# Mutating a nanobody against a bacterial glycosyl transferase

The binder covers a largely helical surface on a bacterial glycosyl transferase family 28 C-terminal domain-containing protein. This surface includes a hydrophobic stretch near the C-terminus, two further helices and neighbouring polar loops.

Target sequence: MIFVTVGSRNYPFDRLFKRLDALYEDGTLTESMFAQIGTSTYKPKNYDFKEFVSPEEFVELIEKADIVVTHGASGSIMKALNAGKKVIAVTRLEKYGEHINDHQIQNNEAFSSNKYVLMADLELDDLGECFKKIYNGTADIVPWENKDPLAIVKMIDKFIQENW

Starting nanobody (VHH): QVQLVESGGGLVQPGGSLRLSCVASGFTYRPFSIDVMGWFRQAPGKEREGLSLIIDFDGTITSYSDSVKGRFTISRDNAKNTVYLQMNSLKPEDTAVYYCVALRFTPDEDYVYWGQGTQVTVSS

Predicted starting complex, target first:
């Protein structure tokens, strides 16, 4: 199963959900998906969705998933990684009205540069390729060691330095 | 609204001790967040340096930079919503403005909060 989460803030991320539908329509995706779409107004056609999930549902959906597609919120990314999931990070952009700023770029790049996530390009043009790399076992990602305190300390230190 | 207020800075002689406090008003428990509190410093003409963190994620993690390990101790009192930095064996190179930081990582957003800083001067 694929779990997609974009949080519950008052910013839509419609272009992600349209792109995911296109990946079902072109045959790239065939497995089941559950999407938390937040305040997005686009209605997915090819997969199950819900606007909001409880904190308990969020944990359950992560545990069920093989792949987690998440926006650039560090809490969502780290929870998925700590559960041992393959993560595709997608980036909300200010220019599309998806976030108040572009901080998700730096946030996703921090995880991607350490090879913890596969970061889709900012326009989502390679999202299909991100899935194919995971399915083929060719994704350039390494396991997140949930007992390695240095990994989480390094990520937090980098976040702090970039937001000083 | 979250506000961090540092206290306990001042002038101290080399070899002395200080205890910094940071009260994080409004930084109250939220379910399913990853919470971090910590201390940074910045000396004149130098880059900001991370000193110590307390991280609440699958358990509690404490870290120290090599420059302060063994001399500084971070601690926290959750009932008072306060984080401390006990600074021992102070040296002139510890002279800096000391900042408290708090972070909250949620599935929705990342939040970062900084205090205004407190001056520590180590001079004979």
């Amino acid at each position: 199963m694929i779990f997609v989460t974009v949080g519950s803030r008052n910013y839509p991320f419609d272009r992600l959900f349209k792109r995911l539908d296109a990946l079902y329509e072109d045959g790239t995706l065939t497995e089941s998906m559950f999407a938390q779409i937040g305040t997005s107004t686009y209605k997915p056609k090819n997969y199950d969705f819900k606007e909001f999930v409880s904190p308990e549902e969020f944990v359950e959906l992560i545990e069920k998933a093989d792949i987690v597609v998440t926006h650039g919120a560090s809490g969502s990314i780290m929870k998925a990684l700590n559960a041992g999931k393959k993560v595709i990070a997608v980036t909300r952009l200010e220019k599309y009205g998806e976030h108040i700023n572009d901080h998700q770029i730096q946030n996703n790049e921090a995880f991607s540069s350490n090879k913890y996530v596969l970061m889709a390009d900012l326009e989502l043009d390679d999202l299909g390729e991100c899935f194919k790399k995971i399915y083929n076992g060719t994704a350039d990602i390494v396991p997140w060691e949930n007992k390695d305190p240095l990994a989480i300390v390094k990520m937090i230190d980098k976040f702090i330095q970039e937001n000083w | 609204q979250v506000q961090l207020v540092e206290s306990g800075g001042g002038l101290v002689q080399p070899g002395g001790s200080l205890r910094l406090s940071c009260v994080a008003s409004g930084f109250t428990y939220r379910p399913f967040s990853i919470d971090v509190m910590g201390w940074f410093r910045q000396a004149p003409g130098k880059e900001r340096e991370g000193l110590s963190l307390i991280i609440d994620f699958d358990g509690t993690i404490t870290s120290y930079s090599d420059s302060v390990k063994g001399r500084f101790t971070i601690s926290r009192d959750n009932a008072k919503n306060t984080v401390y930095l006990q600074m021992n064996s102070l040296k002139p190179e510890d002279t800096a403005v000391y900042y408290c930081v708090a972070l909250r990582f949620t599935p929705d957003e990342d939040y970062v909060y900084w205090g205004q800083g407190t001056q520590v001067t180590v001079s004979s």

All structures and outcomes here are computational predictions, assessed at the interface rather than measured. Numbering runs sequentially along each chain, not by an antibody scheme. Every mutation is in the binder, and each mutant is built on and compared with the working design, the best so far.

## F57V+T106L

Could F57V+T106L cost the binder some grip?

Result: Yes, the predicted grip loosens greatly. Beforehand, F57 in CDR2 rests against target M78, N82 and I152, while T106 in CDR3 grazes target A73, G75 and S76. The mutant cannot be placed reliably, so contacts cannot show which mutation is responsible.

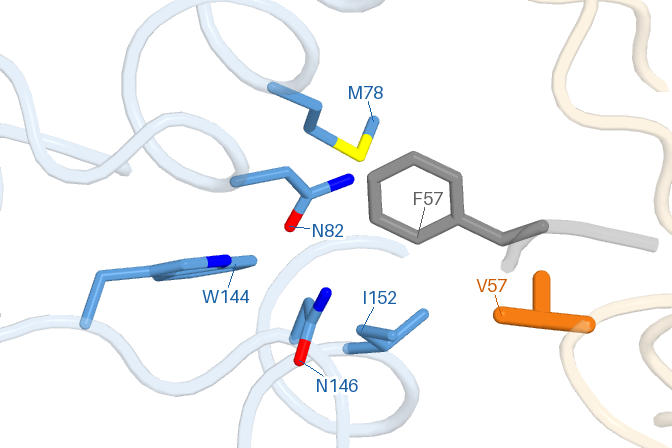
F57V, with the old side chain gray, the new one orange and target residues, including M78, N82 and I152, blue. In every panel, a dashed line is a polar contact in that particular model; the description keeps to bonds found in a majority of the models.

## F32G+L53I+F57N+D58Y

Is there any binding benefit from F32G+L53I+F57N+D58Y?

Result: None, it is a predicted liability. In CDR1, G32 gives up target P55 and V59, and in CDR2, N57 has no lasting partner. I53 adds target V153 and Y58 hydrogen-bonds to target N82, but these gains apparently cannot offset the lost packing.

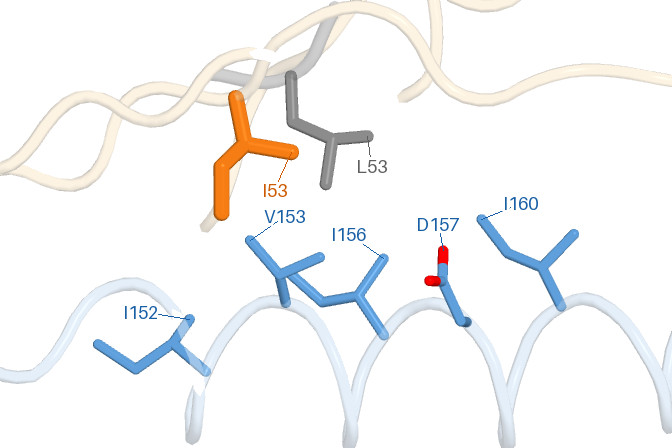
L53I near target V153, I156 and I160.

## L103M

If we swap in L103M, does the binder hold on differently?

Result: Not really, the modelled hold is similar, and L103 stays. In CDR3, flexible methionine keeps target I160 and exchanges F159 for I156, plausibly an even hydrophobic trade.

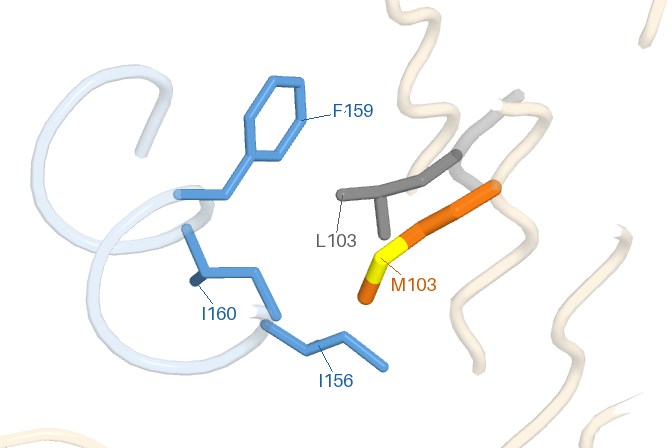
L103M beside target I156, F159 and I160.

## F32D+D58G

Can F32D+D58G out-bind the working design?

Result: Yes, it is predicted to, and it becomes the working design. D32 keeps target P55 and meets target F58 instead of V59. Binder G58 makes a backbone hydrogen bond to target N82, while binder P31 settles against target P55 and E56 and bonds to K79. The smaller side chains may let both loops seat better, though neither mutation is tested alone.

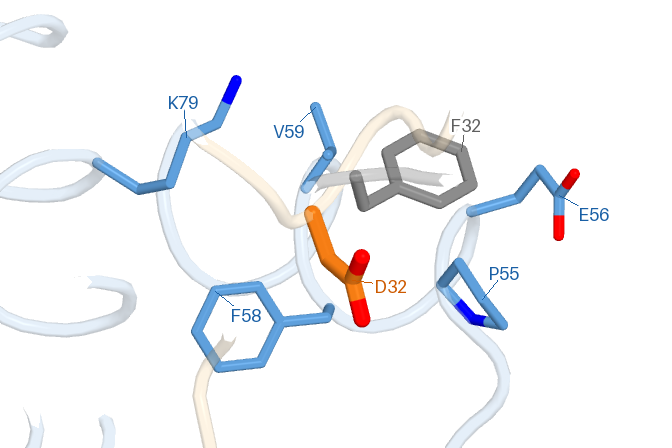
F32D near target P55, F58 and V59.

## D108T+E109T

Does D108T+E109T weaken or strengthen the grip?

Result: It weakens the computed grip. In CDR3, D108 hydrogen-bonds to target S8 and E109 forms a salt bridge with target R9. The threonines lose both interactions, leaving only T108 against target G7. This loop seems to prefer carboxylates, which accept hydrogen bonds and complement arginine's charge.

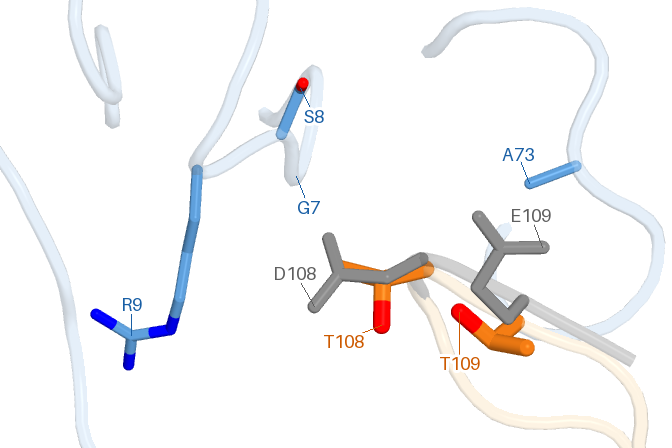
D108T+E109T beside target G7, S8 and R9.

## D32W+V36Y+L53Y+T106V

Is D32W+V36Y+L53Y+T106V likely to make the binder stickier?

Result: No, it is predicted to be far less sticky. In the working design, V36 and L53 both touch target I156, D32 meets target P55 and F58, and T106 shares a backbone hydrogen bond with target G75. The large aromatics may crowd the interface, but no trustworthy pose emerges to confirm this.

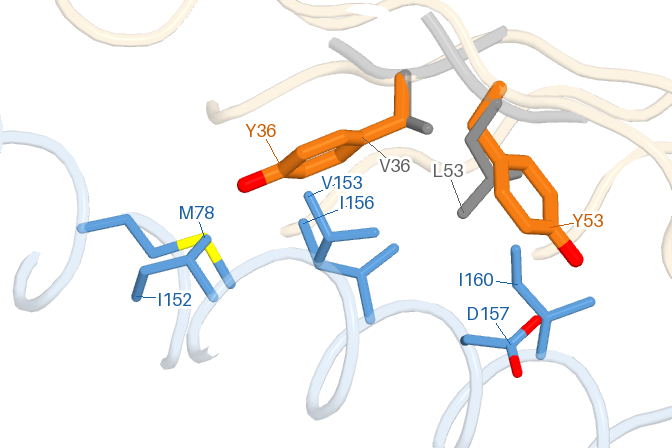
L53Y+V36Y, laid onto the earlier design's pose, near target V153, I156 and I160.

## D32W

Could D32W alone cost the binder some grip?

Result: Yes, the modelled grip loosens. W32 keeps target P55 but loses F58, and binder P31 loses its packing with target P55 and E56. The bulky indole probably disturbs how CDR1 sits on this helix.

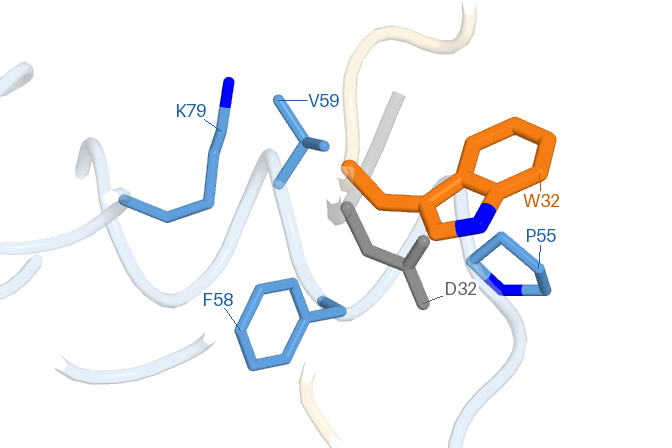
D32W near target P55, F58 and V59.

## I34V

Does I34V bring any binding benefit?

Result: Neither benefit nor harm is predicted, and I34 stays. Both side chains reach from CDR1 to target M78 and K79, so isoleucine's extra carbon appears dispensable.

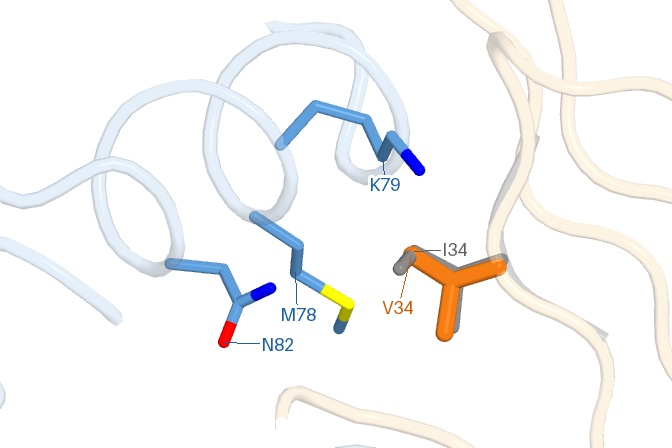
I34V beside target M78, K79 and N82.

## S33G+F57Y

With S33G+F57Y swapped in, does the hold change?

Result: Yes, the predicted hold slackens. Binder position 33 only brushes target K79 either way, but Y57 loses the contacts F57 makes with target M78, N82, W144 and I152. The added hydroxyl may suit this mostly nonpolar patch poorly, although glycine could also loosen CDR1.

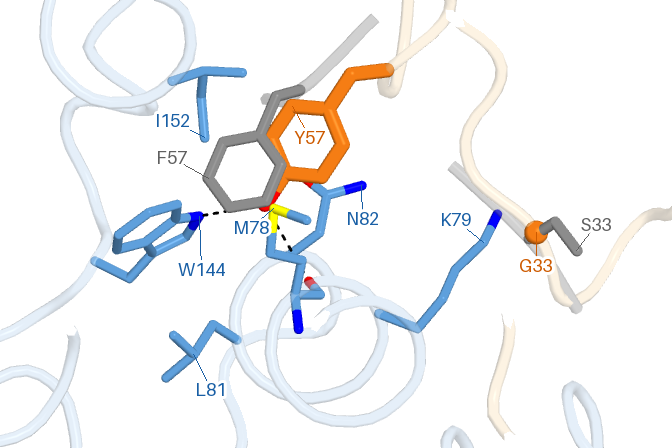
F57Y+S33G near target M78, K79, N82, W144 and I152.

## P31I+D56E+F57I+V112A

Can P31I+D56E+F57I+V112A out-bind the working design?

Result: Yes, by prediction it can, and all four mutations carry forward. I31 retains proline's contacts and adds target V59. I57 holds target N82 and I152 but releases M78 and W144, A112 only skims target F159, and binder position 56 still has no stable partner. Wider hydrophobic coverage by I31 is a plausible contributor, but the gain belongs to the set.

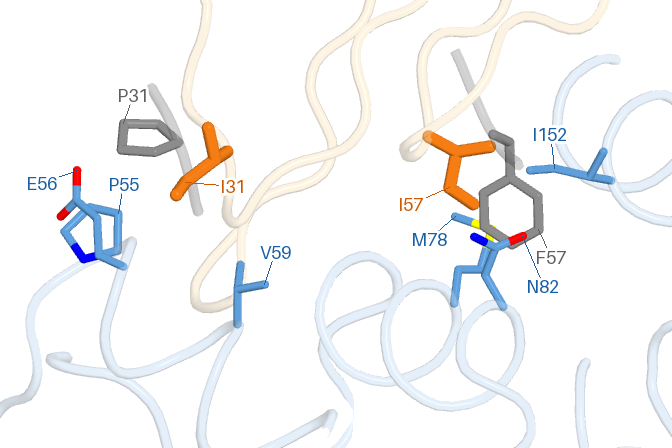
F57I+P31I, with the old binder laid onto the new pose, near target P55, V59, N82 and I152.

## I55L+D110N

Would you expect I55L+D110N to weaken or strengthen the grip?

Result: The computed grip weakens. I55 in CDR2 lies against target V153 and I156, whereas L55 merely grazes I152 and I156. N110 keeps aspartate's contact with target F159. Leucine's different branching may fit the helix less well, though the lost charge at 110 could also matter.

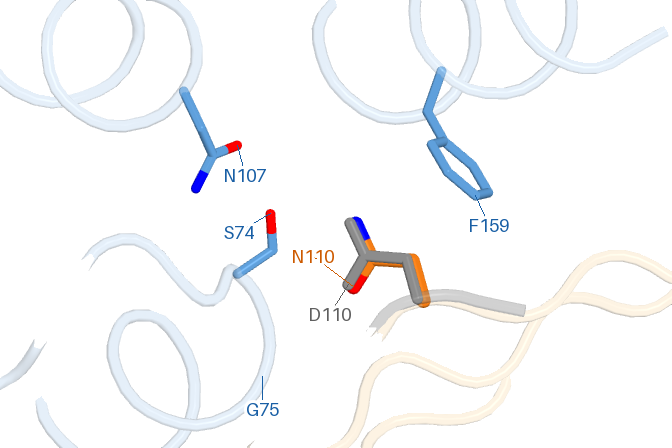
D110N near target S74, N107 and F159.

## S33F

Is S33F likely to make the binder stickier?

Result: No, predicted binding is essentially unchanged, and S33 stays. Serine's faint contact with target K79 becomes a backbone hydrogen bond, but the new ring finds nothing to lie against, which may explain the tie.

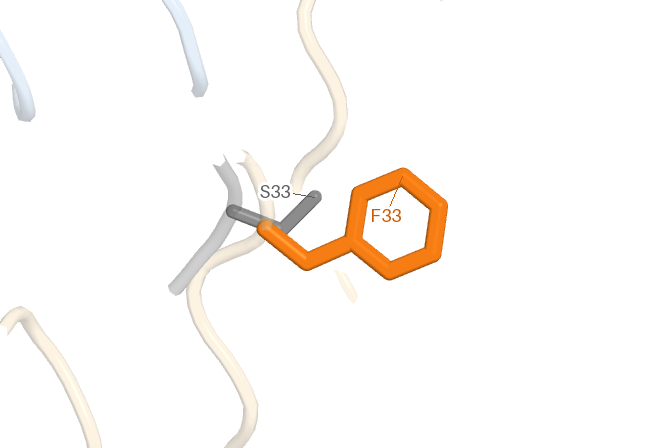
S33F, with no target residue close enough to be drawn.

## L103A

Could L103A cost the binder some grip?

Result: No, the predicted grip tightens, and A103 joins the working design. Alanine still touches target F159 and I160. In the framework, F40 now contacts target Q161 and R48 hydrogen-bonds to it, although W114 loses target I160. Since the longer methionine only ties with leucine, a short side chain may let the helix settle closer to the framework.

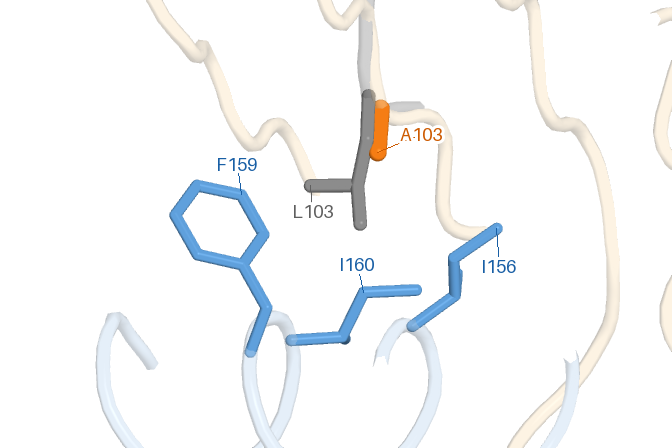
L103A beside target I156, F159 and I160.

## I57F+E109G

Is there any binding benefit from I57F+E109G?

Result: None, the pair is a computed liability. F57 adds target W144 and I152 but lacks the backbone hydrogen bond that I57 now makes to target N82. G109 forfeits the salt bridge with target R9. These polar losses seem to outweigh the extra packing.

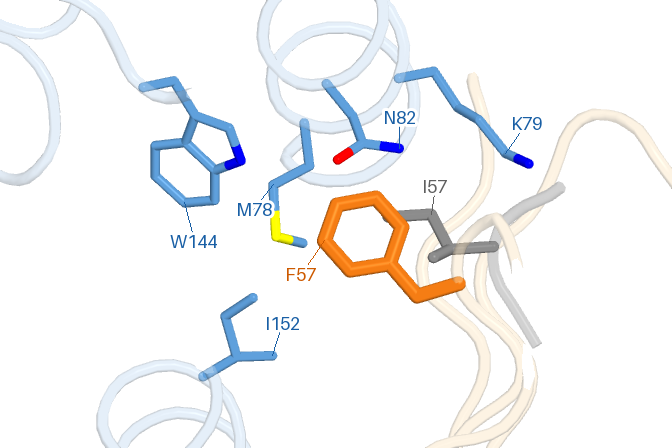
I57F near target M78, N82, W144 and I152.

## I31P+D32F+I57F+A103L

If we swap in I31P+D32F+I57F+A103L, does the binder hold on differently?

Result: Yes, restoring these starting residues weakens the modelled hold. P31 loses all of isoleucine's steady contacts, F57 lacks the hydrogen bond to target N82, and framework contacts with target Q161 diminish. F32 and L103 keep the same partners as their predecessors, so any harm from them may be indirect.

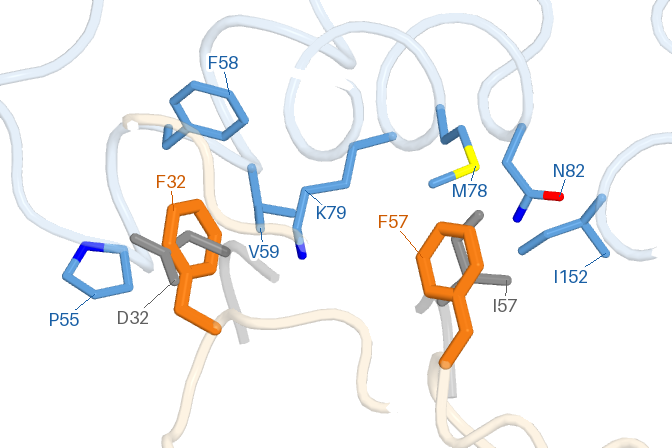
I57F+D32F near target P55, F58, M78 and N82.

## D32L+I34S

Can D32L+I34S out-bind the working design?

Result: No, the prediction is a tie, and neither mutation is kept. L32 preserves contact with target P55 and F58, suggesting that charge is not essential there. S34 loses target K79 and scarcely reaches M78. Gains elsewhere, including a backbone hydrogen bond between binder T106 and target G75, may compensate.

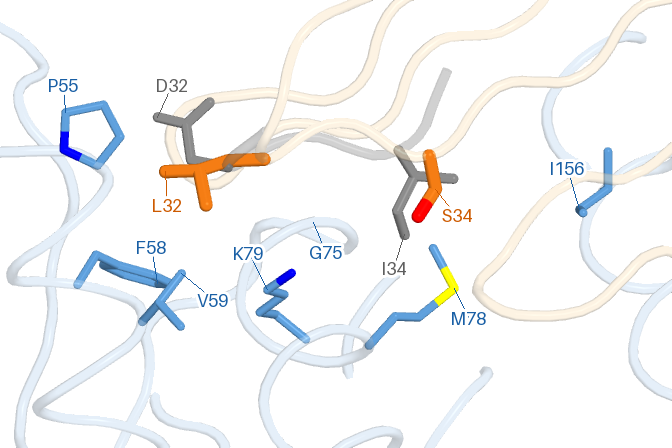
D32L+I34S near target P55, F58, M78 and K79.

## P31I+F32D+D56E+F57I+D58G+L103A+V112A

The best design overall is the L103A mutant, which carries all of these mutations. It is predicted to bind far better than the starting nanobody, and its interface is modelled with confidence.

Final sequence: QVQLVESGGGLVQPGGSLRLSCVASGFTYRIDSIDVMGWFRQAPGKEREGLSLIIEIGGTITSYSDSVKGRFTISRDNAKNTVYLQMNSLKPEDTAVYYCVAARFTPDEDYAYWGQGTQVTVSS

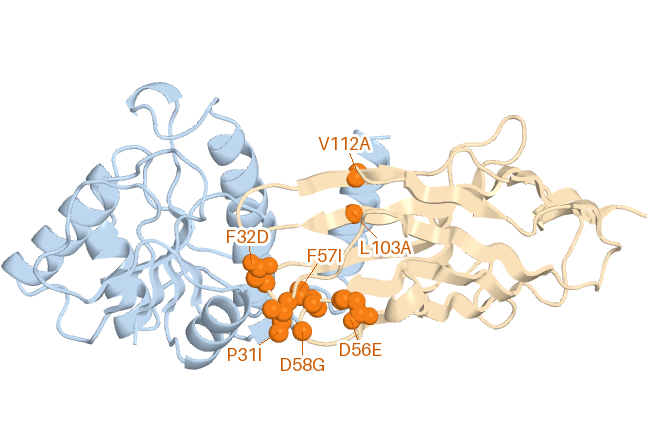
The final complex, with the target pale blue, the binder pale orange and side chains that differ from the start as orange spheres.

## What this target wants

Along the target's C-terminal stretch, from I152 to W164, the predictions favor a hydrophobic face: binder V36, F40, L53, I55, F105 and W114, with R48 hydrogen-bonding to target Q161. They favor a small side chain at binder position 103, where alanine gives the only gain traced to a single mutation.

On the other helices, the favored combination places binder I31 against target P55 and V59, a medium-sized residue at binder 32, and binder I57 with G58 near target N82. At the target's S8 and R9, it keeps acidic binder D108 and E109. These preferences rest mostly on grouped mutations. Binder positions 33 and 34 tolerate some change.

The predictions argue against tryptophan at binder 32. They also disfavor combinations that remove the CDR3 acids, put polar residues at 57 or place leucine at 55. The two largest setbacks both replace T106 with a hydrophobic residue, alongside either valine at 57 or bulky aromatics at 32, 36 and 53, so these combinations are best avoided even though no single cause is established.